A minibinder against a Nitrospirota PilZ domain-containing protein

The starting design was an 89-residue helical minibinder, modelled against a PilZ domain-containing protein from Nitrospirota. All structures and changes in binding described here came from computational prediction, and none was measured in the lab.

Target sequence: MENSPDKRKSTRLEGVTLPVEYALSNQHFQRARAMGIGEAGFMLLLEEALSMGTPVQVKLYLPKTLFPFSNWQTIPLEAQVVRVDSQTDPDGCYRHGLLITKIADQDGLTLKRYVHLSHWMKEKIQS

Starting binder sequence: MTFEEFLKKNIKDEELRKRFLKVFNVAKELAALEEGKSPDSLTMKDFISQLRQIVKAAKSGKVPESVFAQYVLEVFSVEDLEEVVKAAQ

The predicted pose of the binder on its target:
Amino acid sequence: MENSPDKRKSTRLEGVTLPVEYALSNQHFQRARAMGIGEAGFMLLLEEALSMGTPVQVKLYLPKTLFPFSNWQTIPLEAQVVRVDSQTDPDGCYRHGLLITKIADQDGLTLKRYVHLSHWMKEKIQS
Amino acid sequence: MTFEEFLKKNIKDEELRKRFLKVFNVAKELAALEEGKSPDSLTMKDFISQLRQIVKAAKSGKVPESVFAQYVLEVFSVEDLEEVVKAAQ
């Protein structure tokens, strides 16, 4: 009997990465990958280390449907660095925990739906 | 011909057939949930076309951009996917 919806609402997409673009203040967008994507935040993988508190503009690229393959949709958001690993991962990237600070309501609902359906799909395929 | 009949005809490993059928049924449920349509609207041809794209991405050494593809590659080897794709040609 799982009656703790707040813990369920913090679900993150583990073990997968998605393409993103990000921009620091007054800079152009650059390509990157994100992981651990959830409705409130995600991890950004970069070859450079950002400072705690750095604001980041992000474009998440999500397919419109999980299946079949569909056109991409773009989820623009603003986030803030709230954690930075001190060492690079084996791919030479620093992992940055980002907290979403601004997202349009409809885009937030789209992200939430995508995360929840993806989790449901993983449970069904891998169980 | 149903996907189950296709699998019985072309894939001799019973455990592999069961796994493919499970994933096919999940894909049908996803299509229905996302489109508000019958699960039967997803055809075997559509499903195999997606598997073909997954195989192509995996053989190029690139991480597939679809979450579905990444989860499929966690439960199937590329060789097992290829077996189904080749049988459909």

The binder sat across a target helix bearing Trp120, Met121 and Ile125 and a neighbouring target loop bearing Leu66 and Phe67. Its helix 2 ran along both, with Leu30 between them and Glu34 hydrogen-bonded to the loop's backbone. Binder helix 3 met target Phe67, while helix 4 and the loop leading into it covered more of the target helix. Each variant was made from the running best, initially this design, and compared with it.

The variant with F47W and V63S had lower predicted affinity. In binder helix 3, tryptophan rested on target Phe67 just as phenylalanine had. Binder Val63, in a loop, had only grazed target Thr17 and Arg33, and serine made no lasting contact. These small differences did not explain the decline or assign it to either substitution.

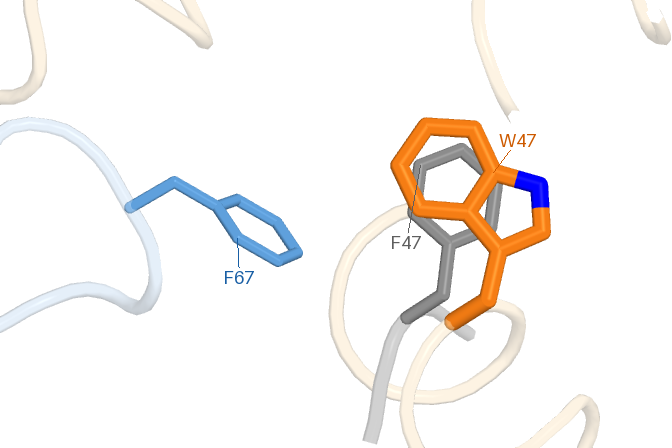
F47W beside target Phe67, with the old side chain in gray, the new one in orange and target residues in blue. Throughout, dashed lines are the polar contacts of just the one model drawn; the text goes by what most predictions agree on, which may be fewer bonds.

K22L and V23W, both in binder helix 2, were together predicted to weaken binding greatly. Leucine could not replace the hydrogen bond from binder Lys22 to the backbone of target Ser127, and it joined the new tryptophan against target Ile125. Binder Val75 lost touch with Ile125, and binder Glu74 lost its hydrogen bond to target Gln126. Crowding around Ile125 was a possible cause, though the two substitutions were not separated.

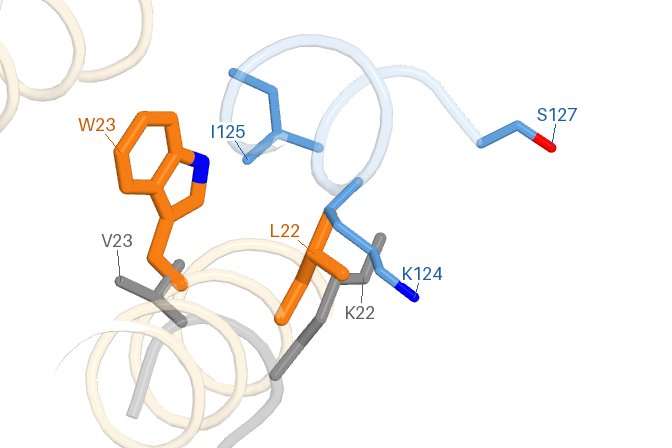
K22L and V23W with target Lys124, Ile125 and Ser127.

With L42F and V67L, both in binder loops, predicted affinity decreased sharply. Position 42 still touched target Phe67. At binder position 67, leucine kept valine's contact with target Tyr114 but exchanged Met121 for Val16, which binder Gln70 no longer reached. The longer side chain may have fitted poorly, but L42F could also have contributed.

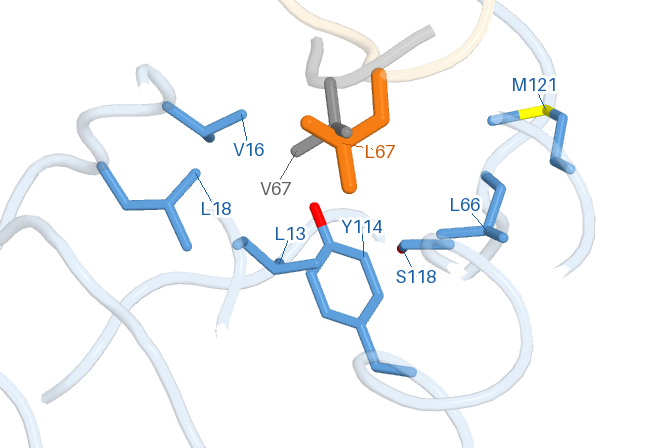
V67L among target residues including Val16, Tyr114 and Met121.

L30E ranked far lower. Binder Leu30 had nestled among target Leu66, Phe67, Trp120 and Met121, and with glutamate the model could not place the binder reliably. Burying a charge among these nonpolar side chains would be costly, which probably accounted for the result.

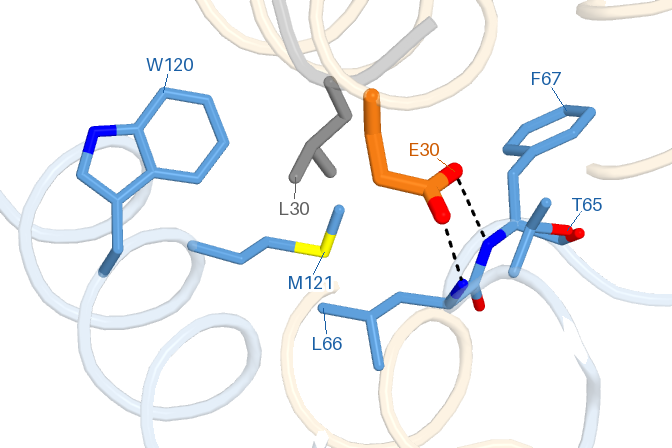
L30E with target Thr65, Leu66, Phe67, Trp120 and Met121.

A31L left predicted affinity about the same. In binder helix 2, leucine leaned on target Phe67, which alanine had merely brushed. Binder Ala27 and Leu30 lost their own contacts with that ring, however, so the added bulk seemed only to redistribute the packing.

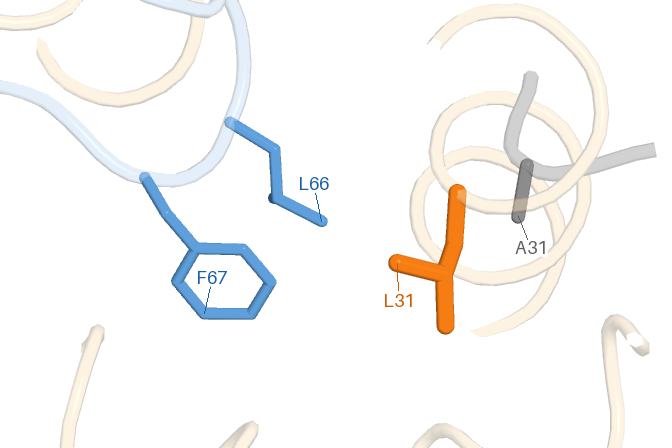
A31L next to target Leu66 and Phe67.

F68Y was predicted to weaken binding. Binder Phe68, in helix 4, had lain against target Phe67, Met121 and Ile125. Tyrosine kept Met121 but otherwise moved to target Thr65 and Leu66, and contacts from binder helix 2 to Phe67 and Ile125 fell away. The added hydroxyl may have been hard to accommodate in this nonpolar cluster.

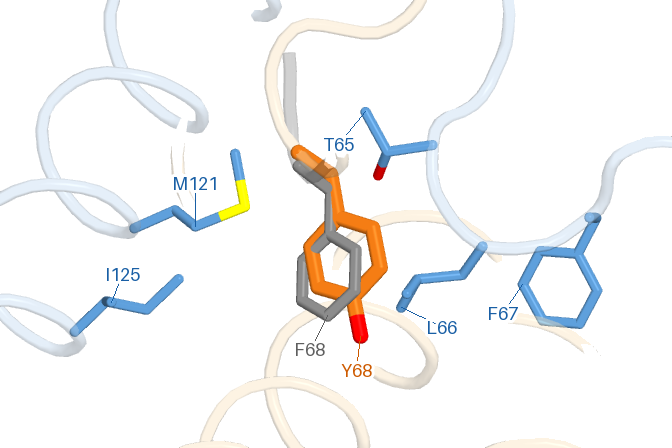
F68Y with target Thr65, Leu66, Phe67, Met121 and Ile125.

With V67T, predicted affinity increased greatly. Threonine in this binder loop kept valine's contacts with target Tyr114 and Met121, added Val16 and formed a hydrogen bond to Tyr114. Binder Ser66 also met target Phe69. Threonine is close to valine in shape, so it probably supplied a polar partner for the tyrosine without sacrificing fit. This variant became the running best.

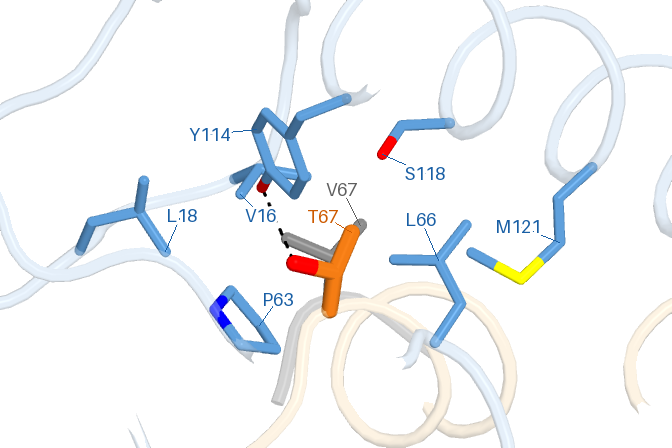
V67T among target residues including Val16, Tyr114 and Met121.

Adding S66G and Y71Q was predicted to strengthen binding. Binder Ser66 had touched target Phe69, whereas glycine hydrogen-bonded through its backbone to target Tyr114. Binder Thr67 gave up its own bond to Tyr114 and shifted from target Val16 to Pro63. In the same binder loop, Pro64 met target Phe69 and Glu65 formed a salt bridge with target Arg33. In helix 4, glutamine kept tyrosine's contacts with target Met121 and Lys122 but not Val16. Glycine's flexibility may have let the loop settle, although neither substitution was tested alone. Both were carried forward with V67T as the running best.

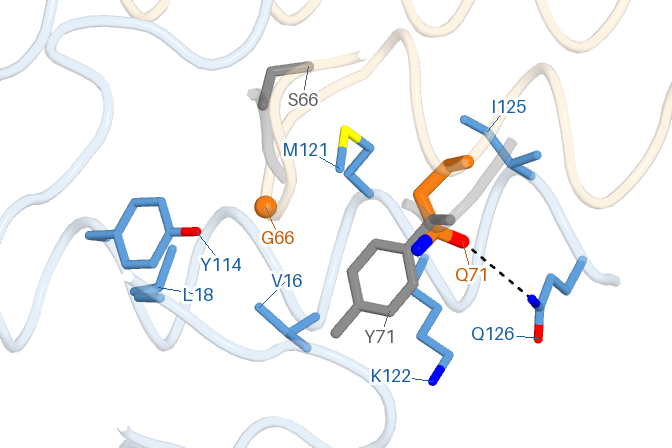
Y71Q and S66G with target residues including Val16, Tyr114, Met121 and Lys122.

Predicted affinity was lower with E34M. Methionine preserved the contacts of binder Glu34 with target Thr65, Leu66 and Leu117, but not its hydrogen bonds to the backbone of Leu66 and Phe67. A carboxylate suits exposed backbone amides, and new contacts elsewhere apparently did not make up for its removal.

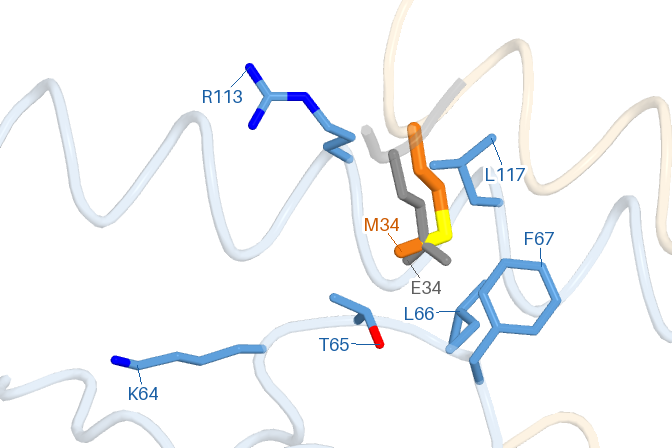
E34M with target residues including Thr65, Leu66, Phe67 and Leu117.

F68W ranked much lower. In the running best, binder Phe68 made a backbone-to-backbone hydrogen bond with target Leu66 as well as touching Phe67, Met121 and Ile125. Tryptophan lost that bond and touched only Leu66 and Met121, suggesting that its double ring was too large to sit in the same way.

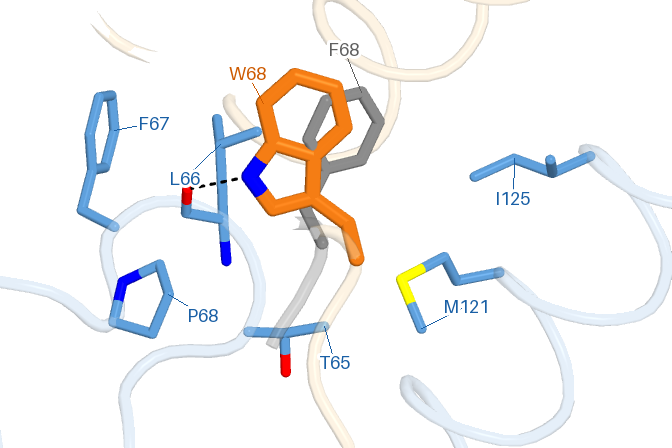
F68W with target residues including Leu66, Phe67, Met121 and Ile125.

G66F caused a large decrease in predicted affinity. The new binder ring reached target Phe69, but the backbone hydrogen bond to target Tyr114 disappeared, as did the contact between binder Thr67 and target Pro63. A bulky side chain probably kept the loop from adopting the close fit that glycine allowed.

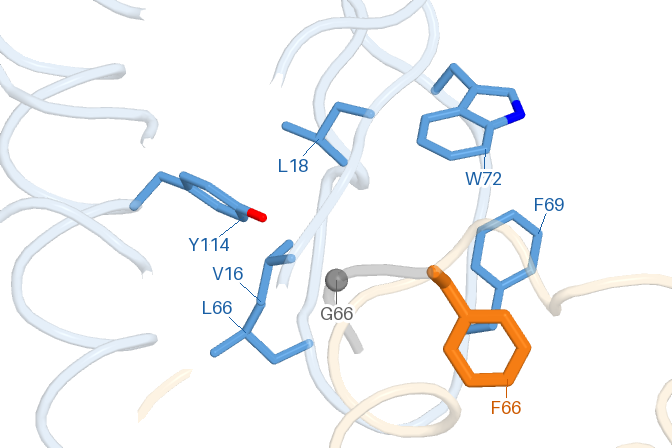
G66F with target residues including Phe69, Trp72 and Tyr114.

K22Y was predicted to weaken binding substantially. Binder Lys22 had hydrogen-bonded to the backbone of target Ile125 and Ser127, at the end of the target helix, where a positive charge suits the free carbonyls. Tyrosine instead bonded to the backbone of target Trp120 and lay against Trp120, Met121 and Lys124, and the binder changed position. Binder Glu29 gained a salt bridge with target Arg113, but binder Val26 left Lys124 and Ile125, and binder Ala27 left Phe67. The lysine may have helped hold helix 2 in register.

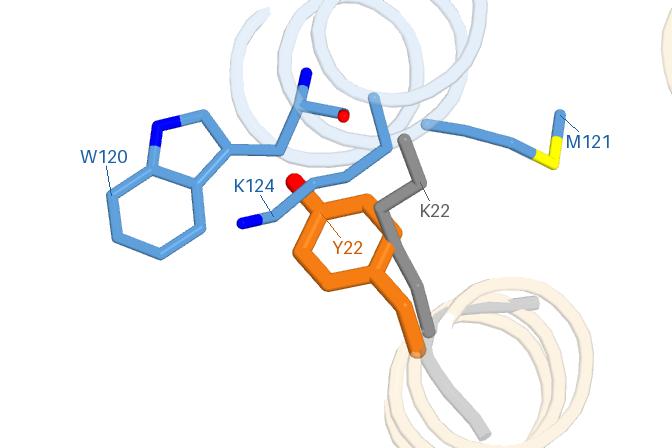
K22Y with target Trp120, Met121 and Lys124, the old binder being superimposed on the new pose.

The pair Q50L and F68Y ranked lower. In binder helix 3, leucine touched target Phe67 and Pro68 as glutamine had, and this time binder Tyr68 kept all of phenylalanine's interactions. The contacts therefore offered no explanation. The earlier result with F68Y made the hydroxyl a suspect, but Q50L could not be excluded.

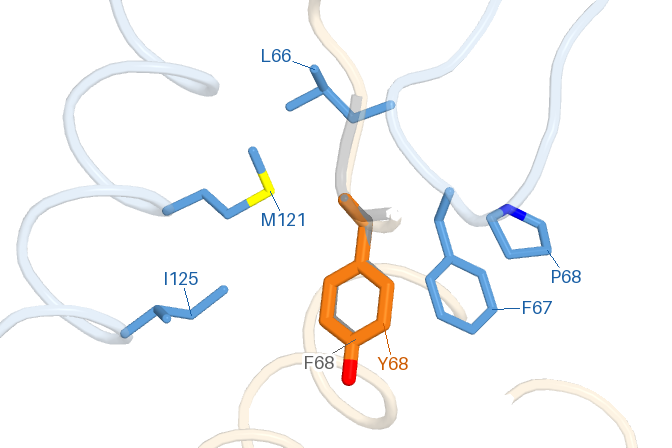
F68Y with target Leu66, Phe67, Pro68, Met121 and Ile125.

With A27F and F47I, predicted affinity was much lower. Binder position 27 still touched target Phe67, while isoleucine lost the faint contact that binder Phe47 had made with it. Binder Glu34 lost its contact with target Leu66 and its hydrogen bond to the Phe67 backbone. The new ring may have pushed helix 2 off the target loop, or F47I may have disturbed the binder's own packing.

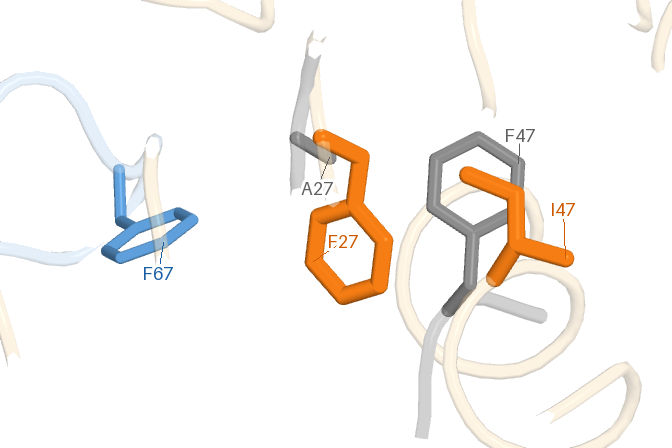
A27F and F47I beside target Phe67.

L30T decreased predicted affinity steeply. Binder Leu30 reached target Leu66, Phe67, Leu117, Trp120 and Met121 in the running best, and threonine retained only Leu66. It was probably too short and too polar to fill this hydrophobic pocket.

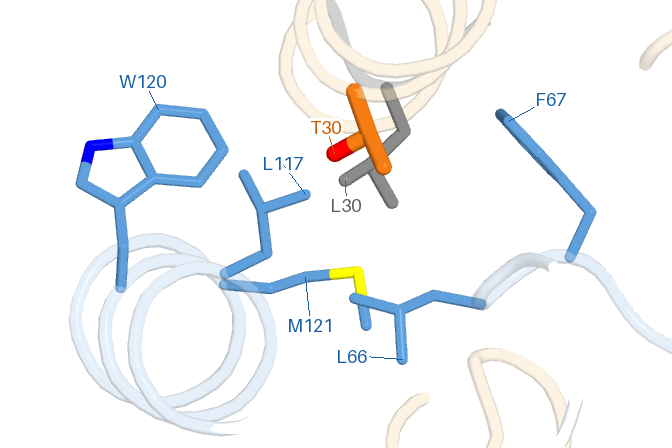
L30T with target Leu66, Phe67, Leu117, Trp120 and Met121.

L30I combined with Q71V was predicted to weaken binding. Binder Ile30 kept target Leu66, Leu117 and Met121 and added Thr65, but lost the aromatic rings of Phe67 and Trp120, perhaps because it branches closer to the backbone than leucine. Binder Val71 added target Ile125 to the contacts glutamine had made. This variant alone could not apportion the decline.

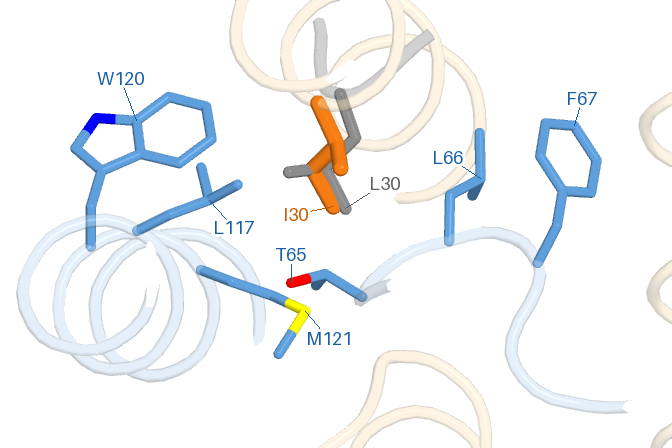
L30I with target residues including Leu66, Phe67, Trp120 and Met121.

L30M ranked far lower. Methionine at this binder position kept leucine's target partners except Leu117, a modest difference that did not fully explain so large a drop. Along with the other substitutions here, it suggested that the pocket depended on leucine's shape as well as its hydrophobicity.

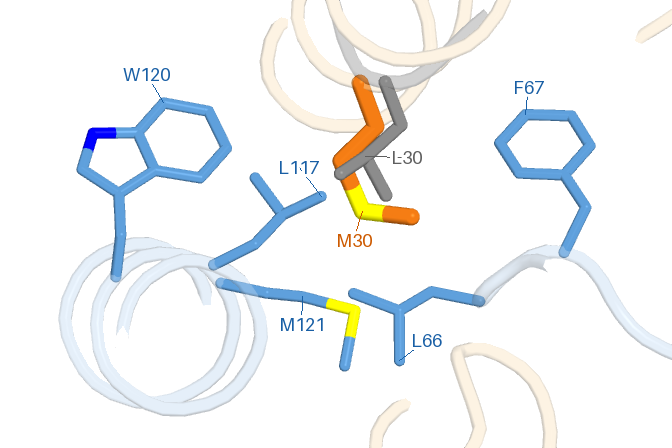
L30M with target Leu66, Phe67, Leu117, Trp120 and Met121.

Q71V on its own lowered predicted affinity. Valine kept the contacts of binder Gln71 with target Met121 and Lys122 and added Ile125 and Gln126, so the contacts did not account for the outcome. Valine's weaker preference for helices was one possibility. The result also meant that L30I need not have caused the decline when the two were paired.

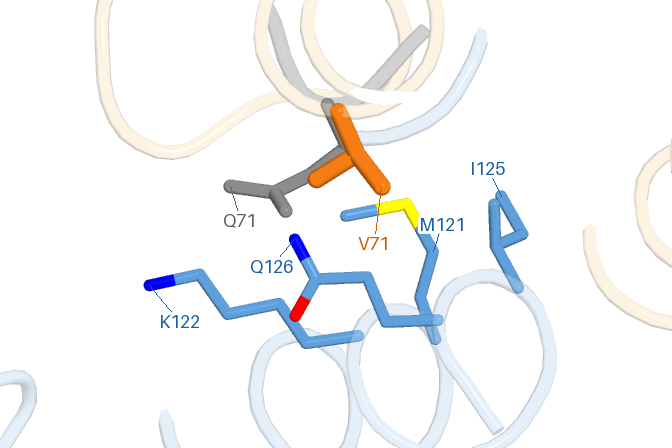
Q71V with target Met121, Lys122, Ile125 and Gln126.

With Q50R, predicted affinity was essentially unchanged. Arginine lay along target Phe67 and Pro68 as binder Gln50 had, probably because both offer an aliphatic stem with a polar tip. Several nearby contacts appeared, while binder Leu30 lost target Leu66. The substitution was not kept.

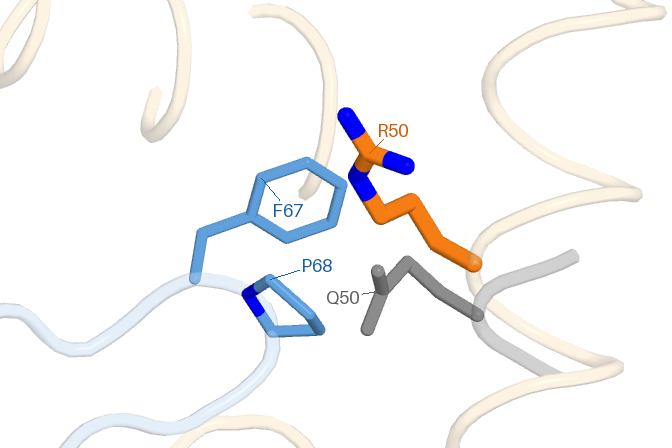
Q50R with target Phe67 and Pro68.

The best design overall carried S66G, V67T and Y71Q. Its predicted affinity was much higher than that of the starting design, and its interface was modelled with confidence.

Final binder sequence: MTFEEFLKKNIKDEELRKRFLKVFNVAKELAALEEGKSPDSLTMKDFISQLRQIVKAAKSGKVPEGTFAQQVLEVFSVEDLEEVVKAAQ

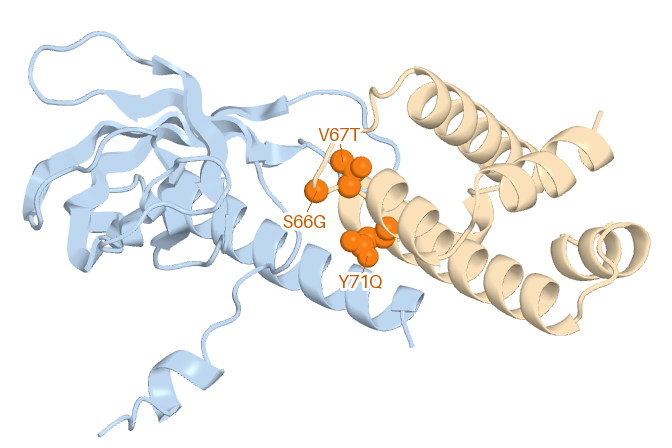
The whole final complex, with the target in pale blue, the binder in pale orange and the side chains that differ from the start as orange spheres.

For this target, the predictions favored a closely fitted hydrophobic centre. That meant leucine at binder position 30, among target Leu66, Phe67, Leu117, Trp120 and Met121, and phenylalanine at binder position 68, against target Phe67, Met121 and Ile125. Around that centre they favored side chains able to bond to exposed target backbone: binder Glu34 at the Leu66 and Phe67 loop, and binder Lys22 at the end of the target helix. Near target Tyr114 they favored a compact binder loop, with threonine at position 67 and glycine at 66. Glycine's gain came jointly with glutamine at binder position 71, which itself ranked above valine.

The predictions argued against charge, polarity or even a different hydrophobic shape at binder position 30, larger rings at 68, bulk at 66, and removing the backbone-binding groups at 22 and 34. Leucine at binder position 31 and arginine at 50 were tolerated without benefit, and no variant that enlarged a side chain next to target Phe67 increased predicted affinity.